# Fitting a minibinder to electron transfer flavoprotein subunit beta

This site on electron transfer flavoprotein subunit beta poses a mixed chemical problem. One helix presents greasy leucine, isoleucine and methionine side chains, a neighboring loop offers a tyrosine and exposed backbone, and charges of both signs lie nearby. A binder has to cover the hydrophobic surface while accommodating the polar groups around it.

Target sequence: MRILVGIKRVVDFAVKIRVKADKTGVELKNVRMSLNPFCEIAVEEALRLREKKVAKEVVVVMVGPEKCKETIRTALAMGADRAIHVKTEMSTDQDLQPLAVAKVLSSMVEKEKPEIVLLGKQAIDSDFSQTGQILAGILGWPQATFASKITVSDDKSRATVSREVDGGGQTLDISLPAVITCDLRLNEPRYATLPNIMKAKRKKIEELSLDELGIDTKPRLNILEVVDPPTRKSGVKVESVSELVDKLRNEASVI

Starting binder, 88 residues: SPLEDYFREAAEYMAEKDPNVDIDEAMRKYYEAAAKGPEELQRYMYNLHESFMRKVFPEEGVSPEEIEILINIVISEIRRVAEEEARQ

Co-folded model of the target and the binder:
């Protein structure tokens, strides 16, 4: 059994919270978090399933620009066996939407033939929540969301997935192969040790170009140009995108 | 403690790769720094790991850019272990 884990990096949040005047050089060491905390939980769960001998191999997949290499190395340092980096220069905010990511993941599923795809949950962004739904639809696979416990049957044909909801828990029984999105309560991710960080340097990262996959990443670009005339003037205008970005960075960094 | 166990494993690895690293001396300095407080301990751990990695990883063919990435990962992990232990 192979597990495929989709991972995503945290956008430069730590850079905005730097504290100056530190003699230890801590500010350089505190520049950014390499791996999204939700994705750490997905990687950890895959590693635990391998340690239980449910899975034989854990493969991480990431779509993004060259700077994603640090995020991939972090997942390998946790213990993932290998990685696939689908390189693209597309903006991750606007151009690389959940449908495109789901199509990339679907292509990787056809390539790697996993029985489980694990994705991290995003509480505010919900990117991987939508991506998981779309992926399951493309593959015709069952989906379980917000997993707080995962148990695979002895014959590896089914999974029991629990989640915690208001006032109790829900438990689903699904057939494999399946797509599962992880809740923060699923596990506590392991720390990468110095030996494992060094071993991660030797682990294979297969680089693929998004363009070479032949995936249509722009299903409906022209529709956004219509834009609601009524909101243009006053409701939405923050002078400029540059001003908005600066304002958010400055206001958020106060905390 | 979790932080001590984490550091001991790192020191053992360092000693395997660098004959100038002595495990007993590294642990003695760990306890000396710990007695001075958590900030001094983390500074000691950061400096030792960074110095080791900048010395050894070029010899193993790690590019300068990869060395910086790996250093950032190690320092982040040390911080996380230290913060978790402090909450206990």
């Amino acid at each position: 059994m192979r597990i495929l884990v989709g991972i995503k990096r945290v956008v430069d949040f730590a850079v905005k919270i730097r504290v100056k005047a530190d003699k230890t050089g801590v500010e350089l060491k505190n520049v950014r978090m390499s791996l999204n905390p939700f994705c750490e939980i997905a990687v950890e769960e895959a590693l635990r399933l391998r340690e239980k001998k449910v899975a034989k191999e854990v493969v991480v997949v990431m779509v993004g620009p060259e700077k994603c290499k640090e995020t991939i190395r972090t997942a390998l340092a946790m213990g993932a066996d290998r990685a696939i980096h689908v390189k693209t220069e597309m903006s991750t905010d606007q151009d690389l939407q959940p449908l495109a990511v789901a199509k990339v993941l679907s292509s990787m599923v056809e390539k790697e033939k996993p029985e489980i795809v694990l994705l991290g949950k995003q509480a505010i962004d919900s990117d991987f929540s939508q991506t998981g739904q779309i992926l399951a639809g493309i593959l015709g696979w069952p989906q379980a969301t917000f997993a707080s416990k995962i148990t695979v049957s002895d014959d590896k044909s089914r999974a029991t997935v629990s989640r915690e909801v208001d006032g109790g828990g829900q438990t689903l029984d699904i057939s494999l192969p399946a797509v599962i999105t992880c809740d923060l309560r699923l596990n506590e991710p392991r720390y990468a040790t110095l030996p494992n960080i060094m071993k991660a340097k030797r682990k294979k990262i297969e680089e693929l170009s998004l363009d070479e996959l032949g995936i249509d990443t722009k299903p409906r670009l022209n529709i956004l140009e219509v834009v609601d005339p009524p909101t243009r003037k006053s409701g939405v205008k923050v002078e400029s995108v540059s001003e908005l970005v600066d304002k958010l960075r400055n206001e958020a960094s106060v905390i | 403690s979790p932080l001590e166990d984490y550091f001991r494993e790192a020191a053992e690895y360092m000693a395997e790769k660098d004959p100038n690293v002595d495990i007993d001396e590294a642990m003695r300095k760990y306890y000396e720094a710990a007695a001075k407080g958590p900030e001094e301990l983390q500074r000691y751990m950061y400096n030792l790991h960074e110095s080791f990695m900048r010395k050894v990883f070029p010899e193993e063919g790690v590019s300068p850019e990869e060395i910086e990435i790996l250093i950032n990962i190690v320092i982040s992990e040390i911080r996380r272990v230290a913060e978790e232990e402090a909450r206990q």

The binder's first and third helices gather around target Leu194 and Met198, while its fourth runs past target Arg73, Ile197 and Tyr191. Each candidate makes substitutions in the binder and is compared with the running best, initially the starting design. Every structure, gain, loss and tie here is a computational estimate rather than a measurement.

## Candidate 1: p.Arg80Glu

Should we worry that p.Arg80Glu might wreck binding?

Prediction: No, it seems to leave binding alone.

Binder Arg80, on helix 4, forms a salt bridge with target Glu40 and rests against target Tyr191. Glutamate keeps the tyrosine contact but brings two negative charges together. The tie suggests that the original bridge contributes little, and the starting design stays.

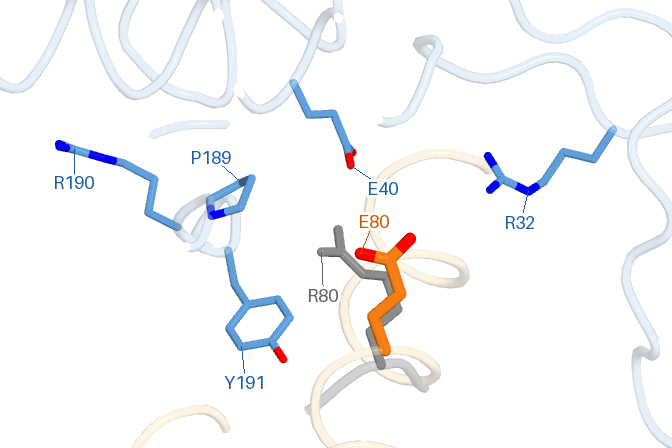
Binder p.Arg80Glu, with the old side chain gray, the new one orange, and target residues including Glu40 and Tyr191 blue. Each close-up shows one of several predicted models, with close polar atoms joined by dashes; the discussion ignores those that don't recur across predictions.

## Candidate 2: p.Glu60Met

How does p.Glu60Met change affinity for the target?

Prediction: It probably leaves it unchanged.

This helix 3 position trades a salt bridge with target Lys201 for nonpolar contact with target Met198. The two may be of similar value, and the substitution is not kept.

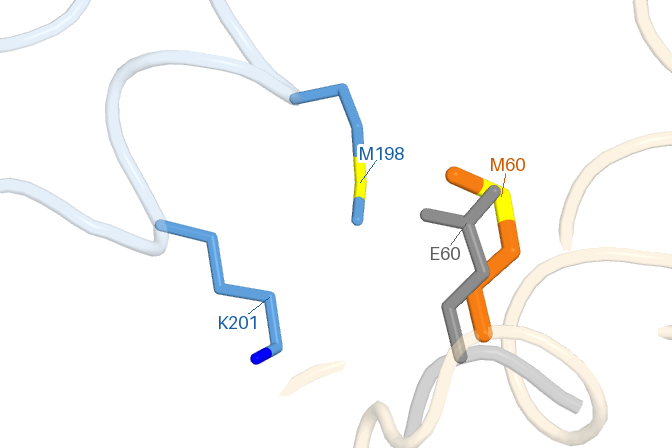
Binder p.Glu60Met beside target Met198 and Lys201.

## Candidate 3: p.Asn72Tyr and p.Arg79Lys

Is binding preserved, improved or reduced following p.Asn72Tyr and p.Arg79Lys?

Prediction: Greatly reduced.

On helix 4, binder Asn72 only grazes target Glu70, whereas the bulkier tyrosine lies against target Arg32. Binder position 79 has no lasting partner in either form. These contacts do not explain the loss or single out either substitution, and both are dropped.

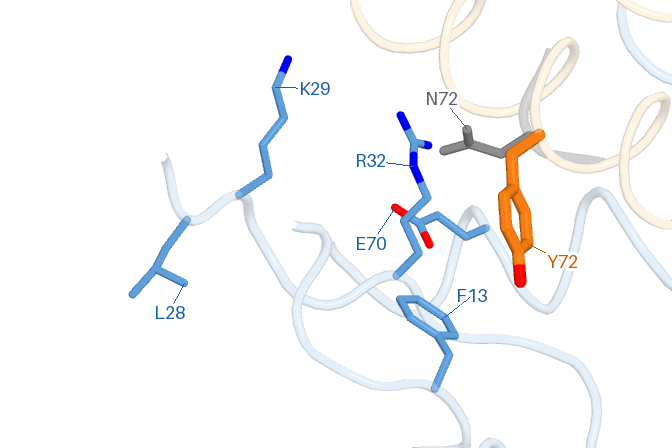
Binder p.Asn72Tyr among target residues including Arg32 and Glu70.

## Candidate 4: p.Ile69Arg and p.Val81Leu

Are p.Ile69Arg and p.Val81Leu likely to hurt the interaction?

Prediction: Yes, they likely hurt it badly.

Helix 4 loses the packing of Ile69 against target Glu70 and of Val81 against target Tyr191, and the new arginine merely brushes target Thr74. The binder shifts, gaining some contacts elsewhere but breaking the hydrogen bond from its Tyr6 to the backbone of target Ala192. One or both larger side chains may fit poorly, and neither is kept.

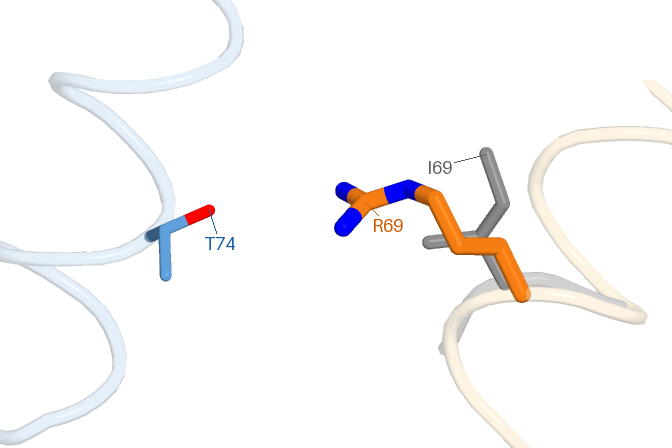
Binder p.Ile69Arg near target Thr74, with the old binder laid onto the new pose.

## Candidate 5: p.Arg80Met

Is there reason to fear that p.Arg80Met spoils binding?

Prediction: No, binding looks about the same.

Methionine gives up the bridge to target Glu40 and lies against target Met33 and Tyr191, while binder Glu60 gains a bridge to target Arg202. The arginine again looks dispensable, though the running best does not change.

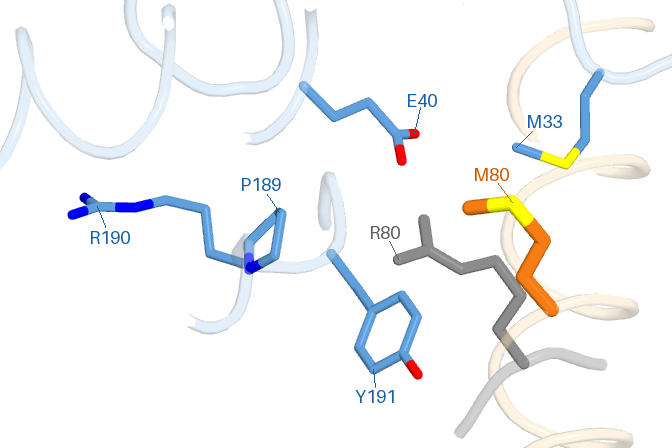
Binder p.Arg80Met with target residues including Met33, Glu40 and Tyr191.

## Candidate 6: p.Arg80Lys

What does p.Arg80Lys do to affinity?

Prediction: It probably raises it.

Like arginine, lysine pairs with target Glu40 and leans on target Tyr191, so the contacts do not explain the gain. Nor does charge alone, since glutamate and methionine both match arginine. Lysine may simply fit more comfortably. This candidate becomes the running best.

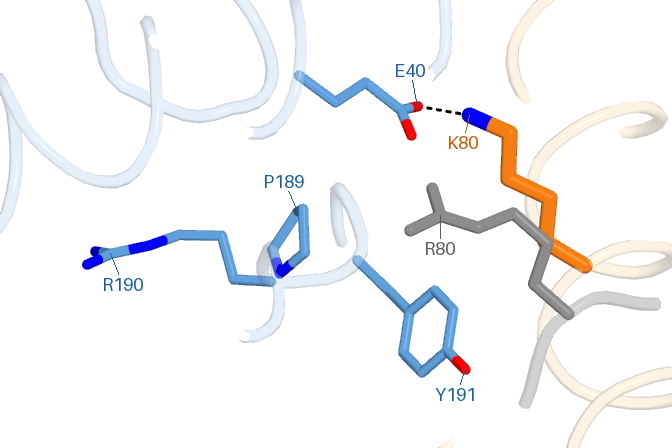
Binder p.Arg80Lys with target residues including Glu40 and Tyr191.

## Candidate 7: p.Tyr13Asn and p.Glu77Lys

Do p.Tyr13Asn and p.Glu77Lys preserve, improve or reduce binding?

Prediction: They reduce it sharply.

In the running best, Tyr13 on helix 1 covers target Leu194, Pro195 and Met198. Binder Glu77, on helix 4, hydrogen-bonds to the backbone of target Ala192. The candidate cannot be placed reliably, so its contacts are unknown. Losing the aromatic cover, the hydrogen-bond acceptor or both could be responsible, and the pair is discarded.

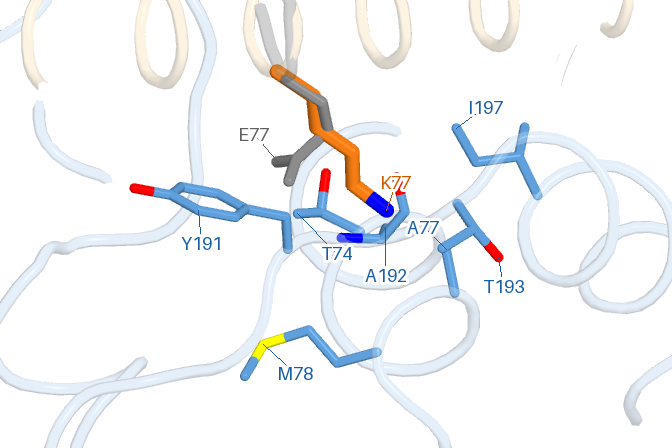
Binder p.Glu77Lys laid onto the earlier pose, near target residues including Tyr191, Ala192 and Ile197.

## Candidate 8: p.Glu9Thr and p.Glu60Trp

Would p.Glu9Thr and p.Glu60Trp harm the interaction?

Prediction: Yes, probably severely.

Beforehand, binder Glu9 on helix 1 touches target Thr193, and binder Glu60 pairs with target Lys201. Afterward, no trustworthy arrangement emerges. Threonine tends to destabilize helices and tryptophan needs room, but their effects cannot be separated here. Neither is carried forward.

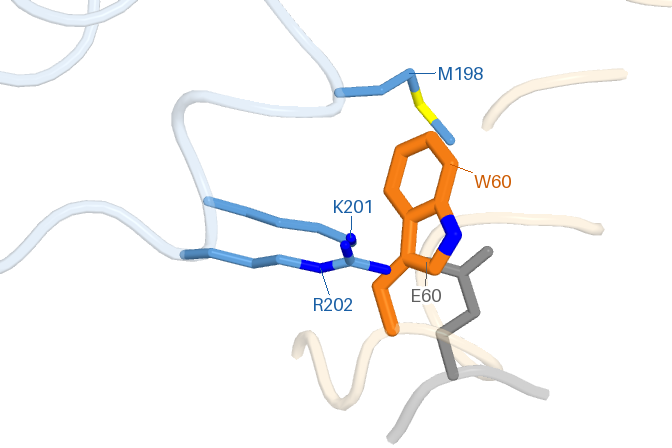
Binder p.Glu60Trp laid onto the earlier pose, beside target Met198, Lys201 and Arg202.

## Candidate 9: p.Glu9Asn

Should we be concerned that p.Glu9Asn could ruin binding?

Prediction: No, it appears to make little difference.

Asparagine only skims target Thr193 and Pro195, loosening glutamate's contact with the threonine, while binder His49 gains contact with target Leu194. The glutamate seems inessential but stays in the running best.

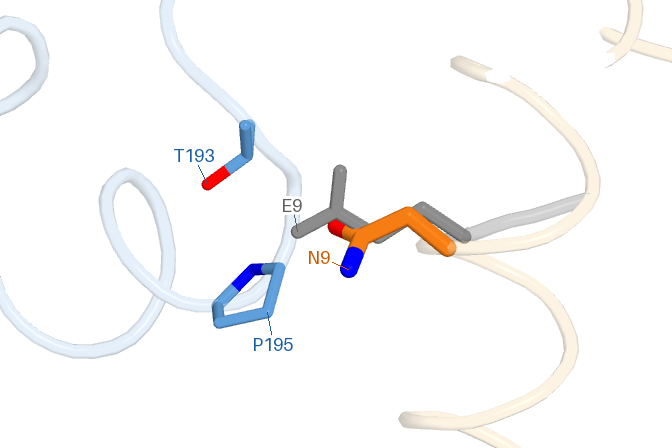
Binder p.Glu9Asn beside target Thr193 and Pro195.

## Candidate 10: p.Arg43Asn

How does affinity respond to p.Arg43Asn?

Prediction: It probably stays level.

Neither side chain at this helix 3 position engages the target consistently, which plausibly explains the tie. Arginine stays.

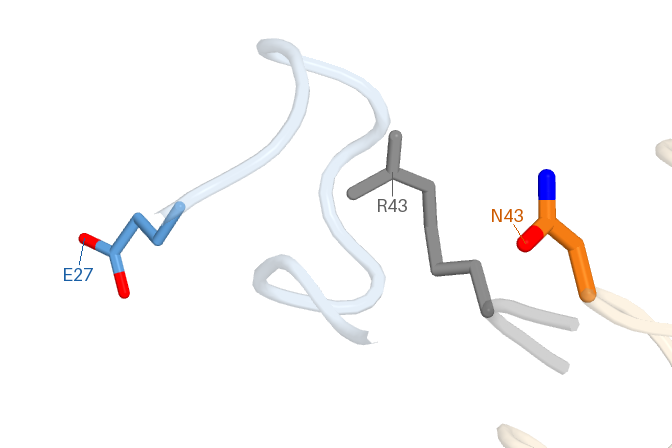
Binder p.Arg43Asn with target Glu27.

## Candidate 11: p.Phe57Leu and p.Glu77Gln

After p.Phe57Leu and p.Glu77Gln, is binding preserved, improved or reduced?

Prediction: Improved.

On helix 3, leucine keeps phenylalanine's contact with target Met198 and adds target Lys201, while binder His49 reaches target Leu194. Binder Gln77 retains the packing and backbone hydrogen bond with target Ala192, but no longer puts a negative charge near target Glu40. Better packing, less repulsion or both may help. The pair joins Lys80 in the running best.

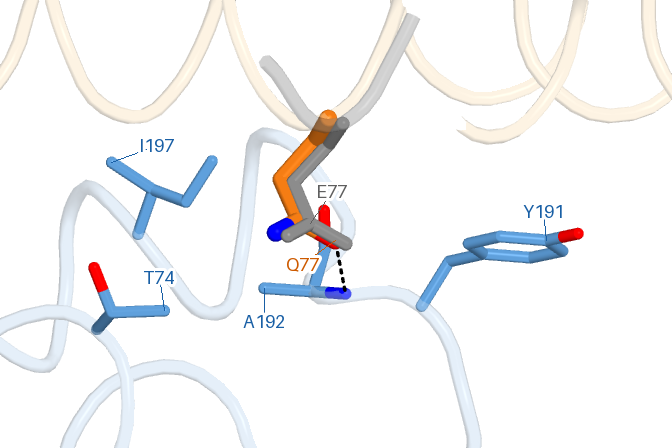
Binder p.Glu77Gln among target Thr74, Tyr191, Ala192 and Ile197.

## Candidate 12: p.Val74Ala

Might p.Val74Ala wreck binding?

Prediction: No, binding seems to hold steady.

Trimming this helix 4 side chain leaves only a glancing contact with target Ile197, and binder Asn72 no longer rests against target Glu70. Neighboring binder residues may cover the isoleucine well enough. Valine is retained.

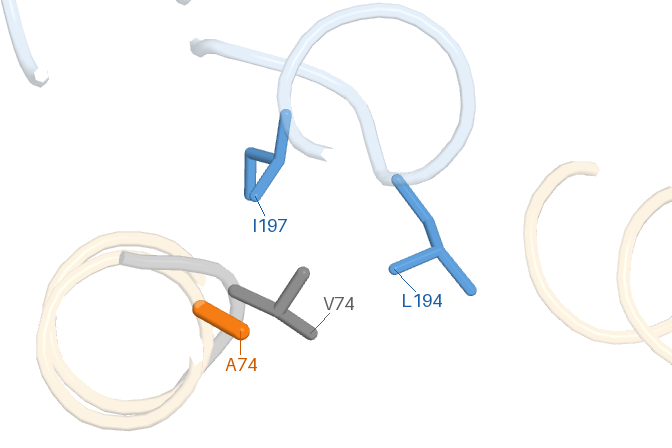
Binder p.Val74Ala beside target Leu194 and Ile197.

## Candidate 13: p.Glu66Asp and p.Val81Ile

How do p.Glu66Asp and p.Val81Ile change affinity?

Prediction: They probably leave it where it is.

On helix 4, the shorter acid switches its salt bridge from target Arg73 to target Lys69. Isoleucine keeps valine's contact with target Tyr191, which also gains packing and a hydrogen bond from binder Glu84. The rearrangement brings no evident advantage and is not adopted.

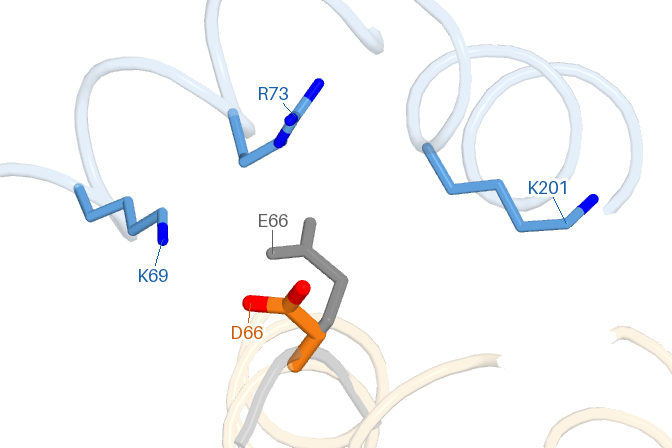
Binder p.Glu66Asp with target Lys69, Arg73 and Lys201.

## Candidate 14: p.Ile73Val

Is binding preserved, improved or reduced by p.Ile73Val?

Prediction: Preserved.

Valine on helix 4 reaches the same target residues as isoleucine: Glu70, Arg73, Thr74 and Ile197. That may explain the tie, even though binder Leu70 loses touch with target Ile197. The running best stands.

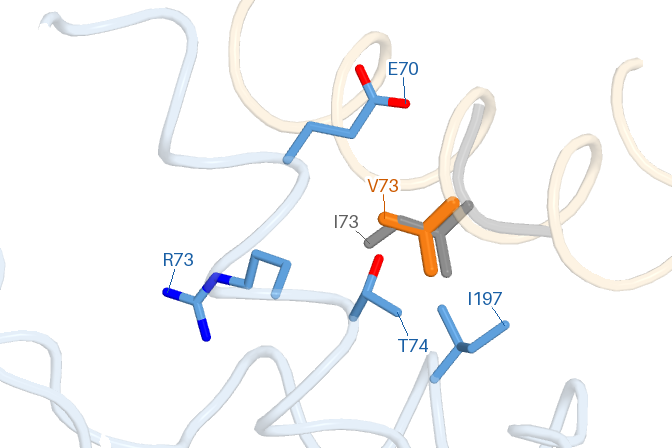
Binder p.Ile73Val among target Glu70, Arg73, Thr74 and Ile197.

## Candidate 15: p.Leu70Ile

Is p.Leu70Ile likely to hurt the interaction?

Prediction: No, it probably stays the same.

This helix 4 position moves its contact from target Ile197 to target Lys201, whose hydrocarbon stem may offer comparable packing. Leucine remains.

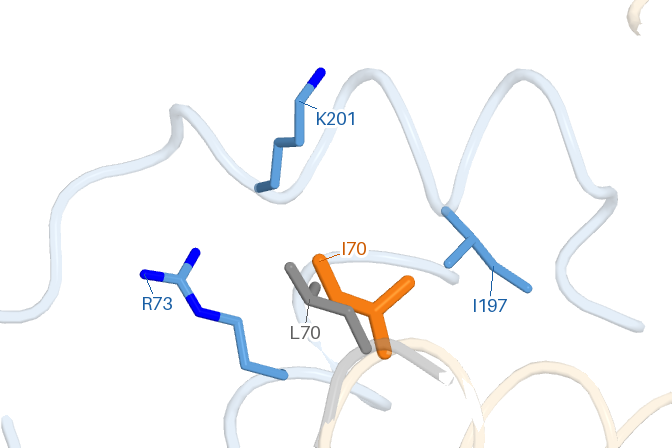
Binder p.Leu70Ile with target Arg73, Ile197 and Lys201.

## Candidate 16: p.Glu60His and p.Lys80Arg

Should we worry about p.Glu60His and p.Lys80Arg?

Prediction: Yes, binding is expected to worsen.

Binder Glu60 now forms salt bridges with target Lys201 and Arg202. Histidine loses both, though it still touches the former and hydrogen-bonds to the latter. Binder Arg80 keeps lysine's contacts with target Glu40 and Tyr191 but reverses an earlier favorable substitution, so histidine need not be the cause. Both are set aside.

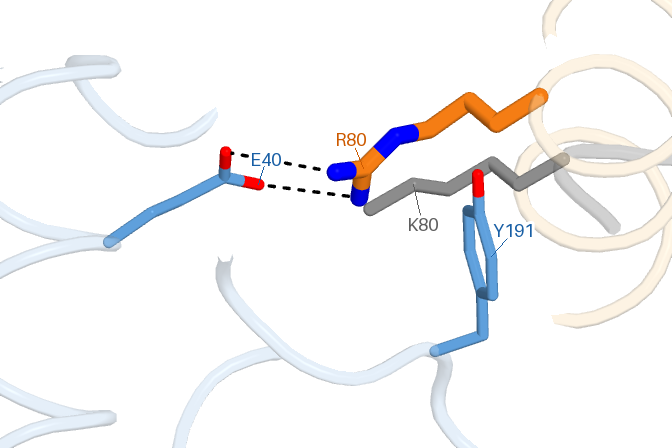
Binder p.Lys80Arg beside target Glu40 and Tyr191.

## What this target wants

The overall best is candidate 11, which carries p.Phe57Leu, p.Glu77Gln and p.Arg80Lys. It is predicted to bind far better than the start, with a confidently modelled interface.

Final sequence: SPLEDYFREAAEYMAEKDPNVDIDEAMRKYYEAAAKGPEELQRYMYNLHESFMRKVLPEEGVSPEEIEILINIVISQIRKVAEEEARQ

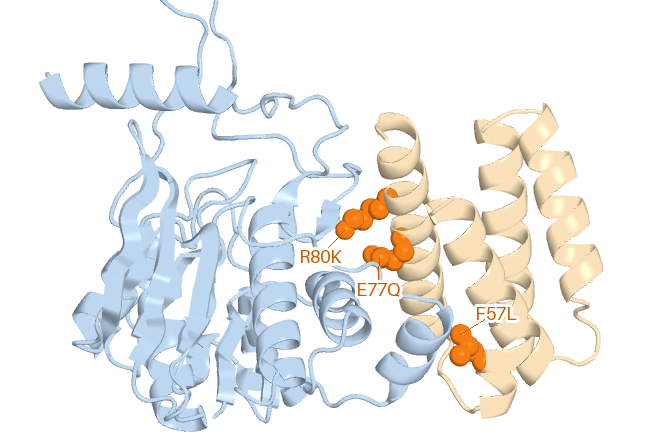
The final complex, with the target pale blue, the binder pale orange and the side chains that differ from the start as orange spheres.

The predictions favor a hydrophobic cover over target Leu194, Ile197 and Met198, supplied by binder residues including Tyr13, Phe52, Met53, Leu57 and Ile73. Binder Tyr6 and a neutral Gln77 hydrogen-bond to the backbone of target Ala192, while binder Lys80 and Val81 meet target Tyr191. Lysine is the preferred residue of those tried at 80, whereas Leu57 and Gln77 are supported only as a pair.

Modest aliphatic changes at binder positions 70, 73 and 74 appear tolerable, and individual salt bridges seem negotiable. The predictions argue for caution with bulkier residues at binder positions 60, 69 and 72, leucine at 81, threonine at 9, lysine at 77 and loss of the ring at 13, although each of these warnings comes from a paired substitution.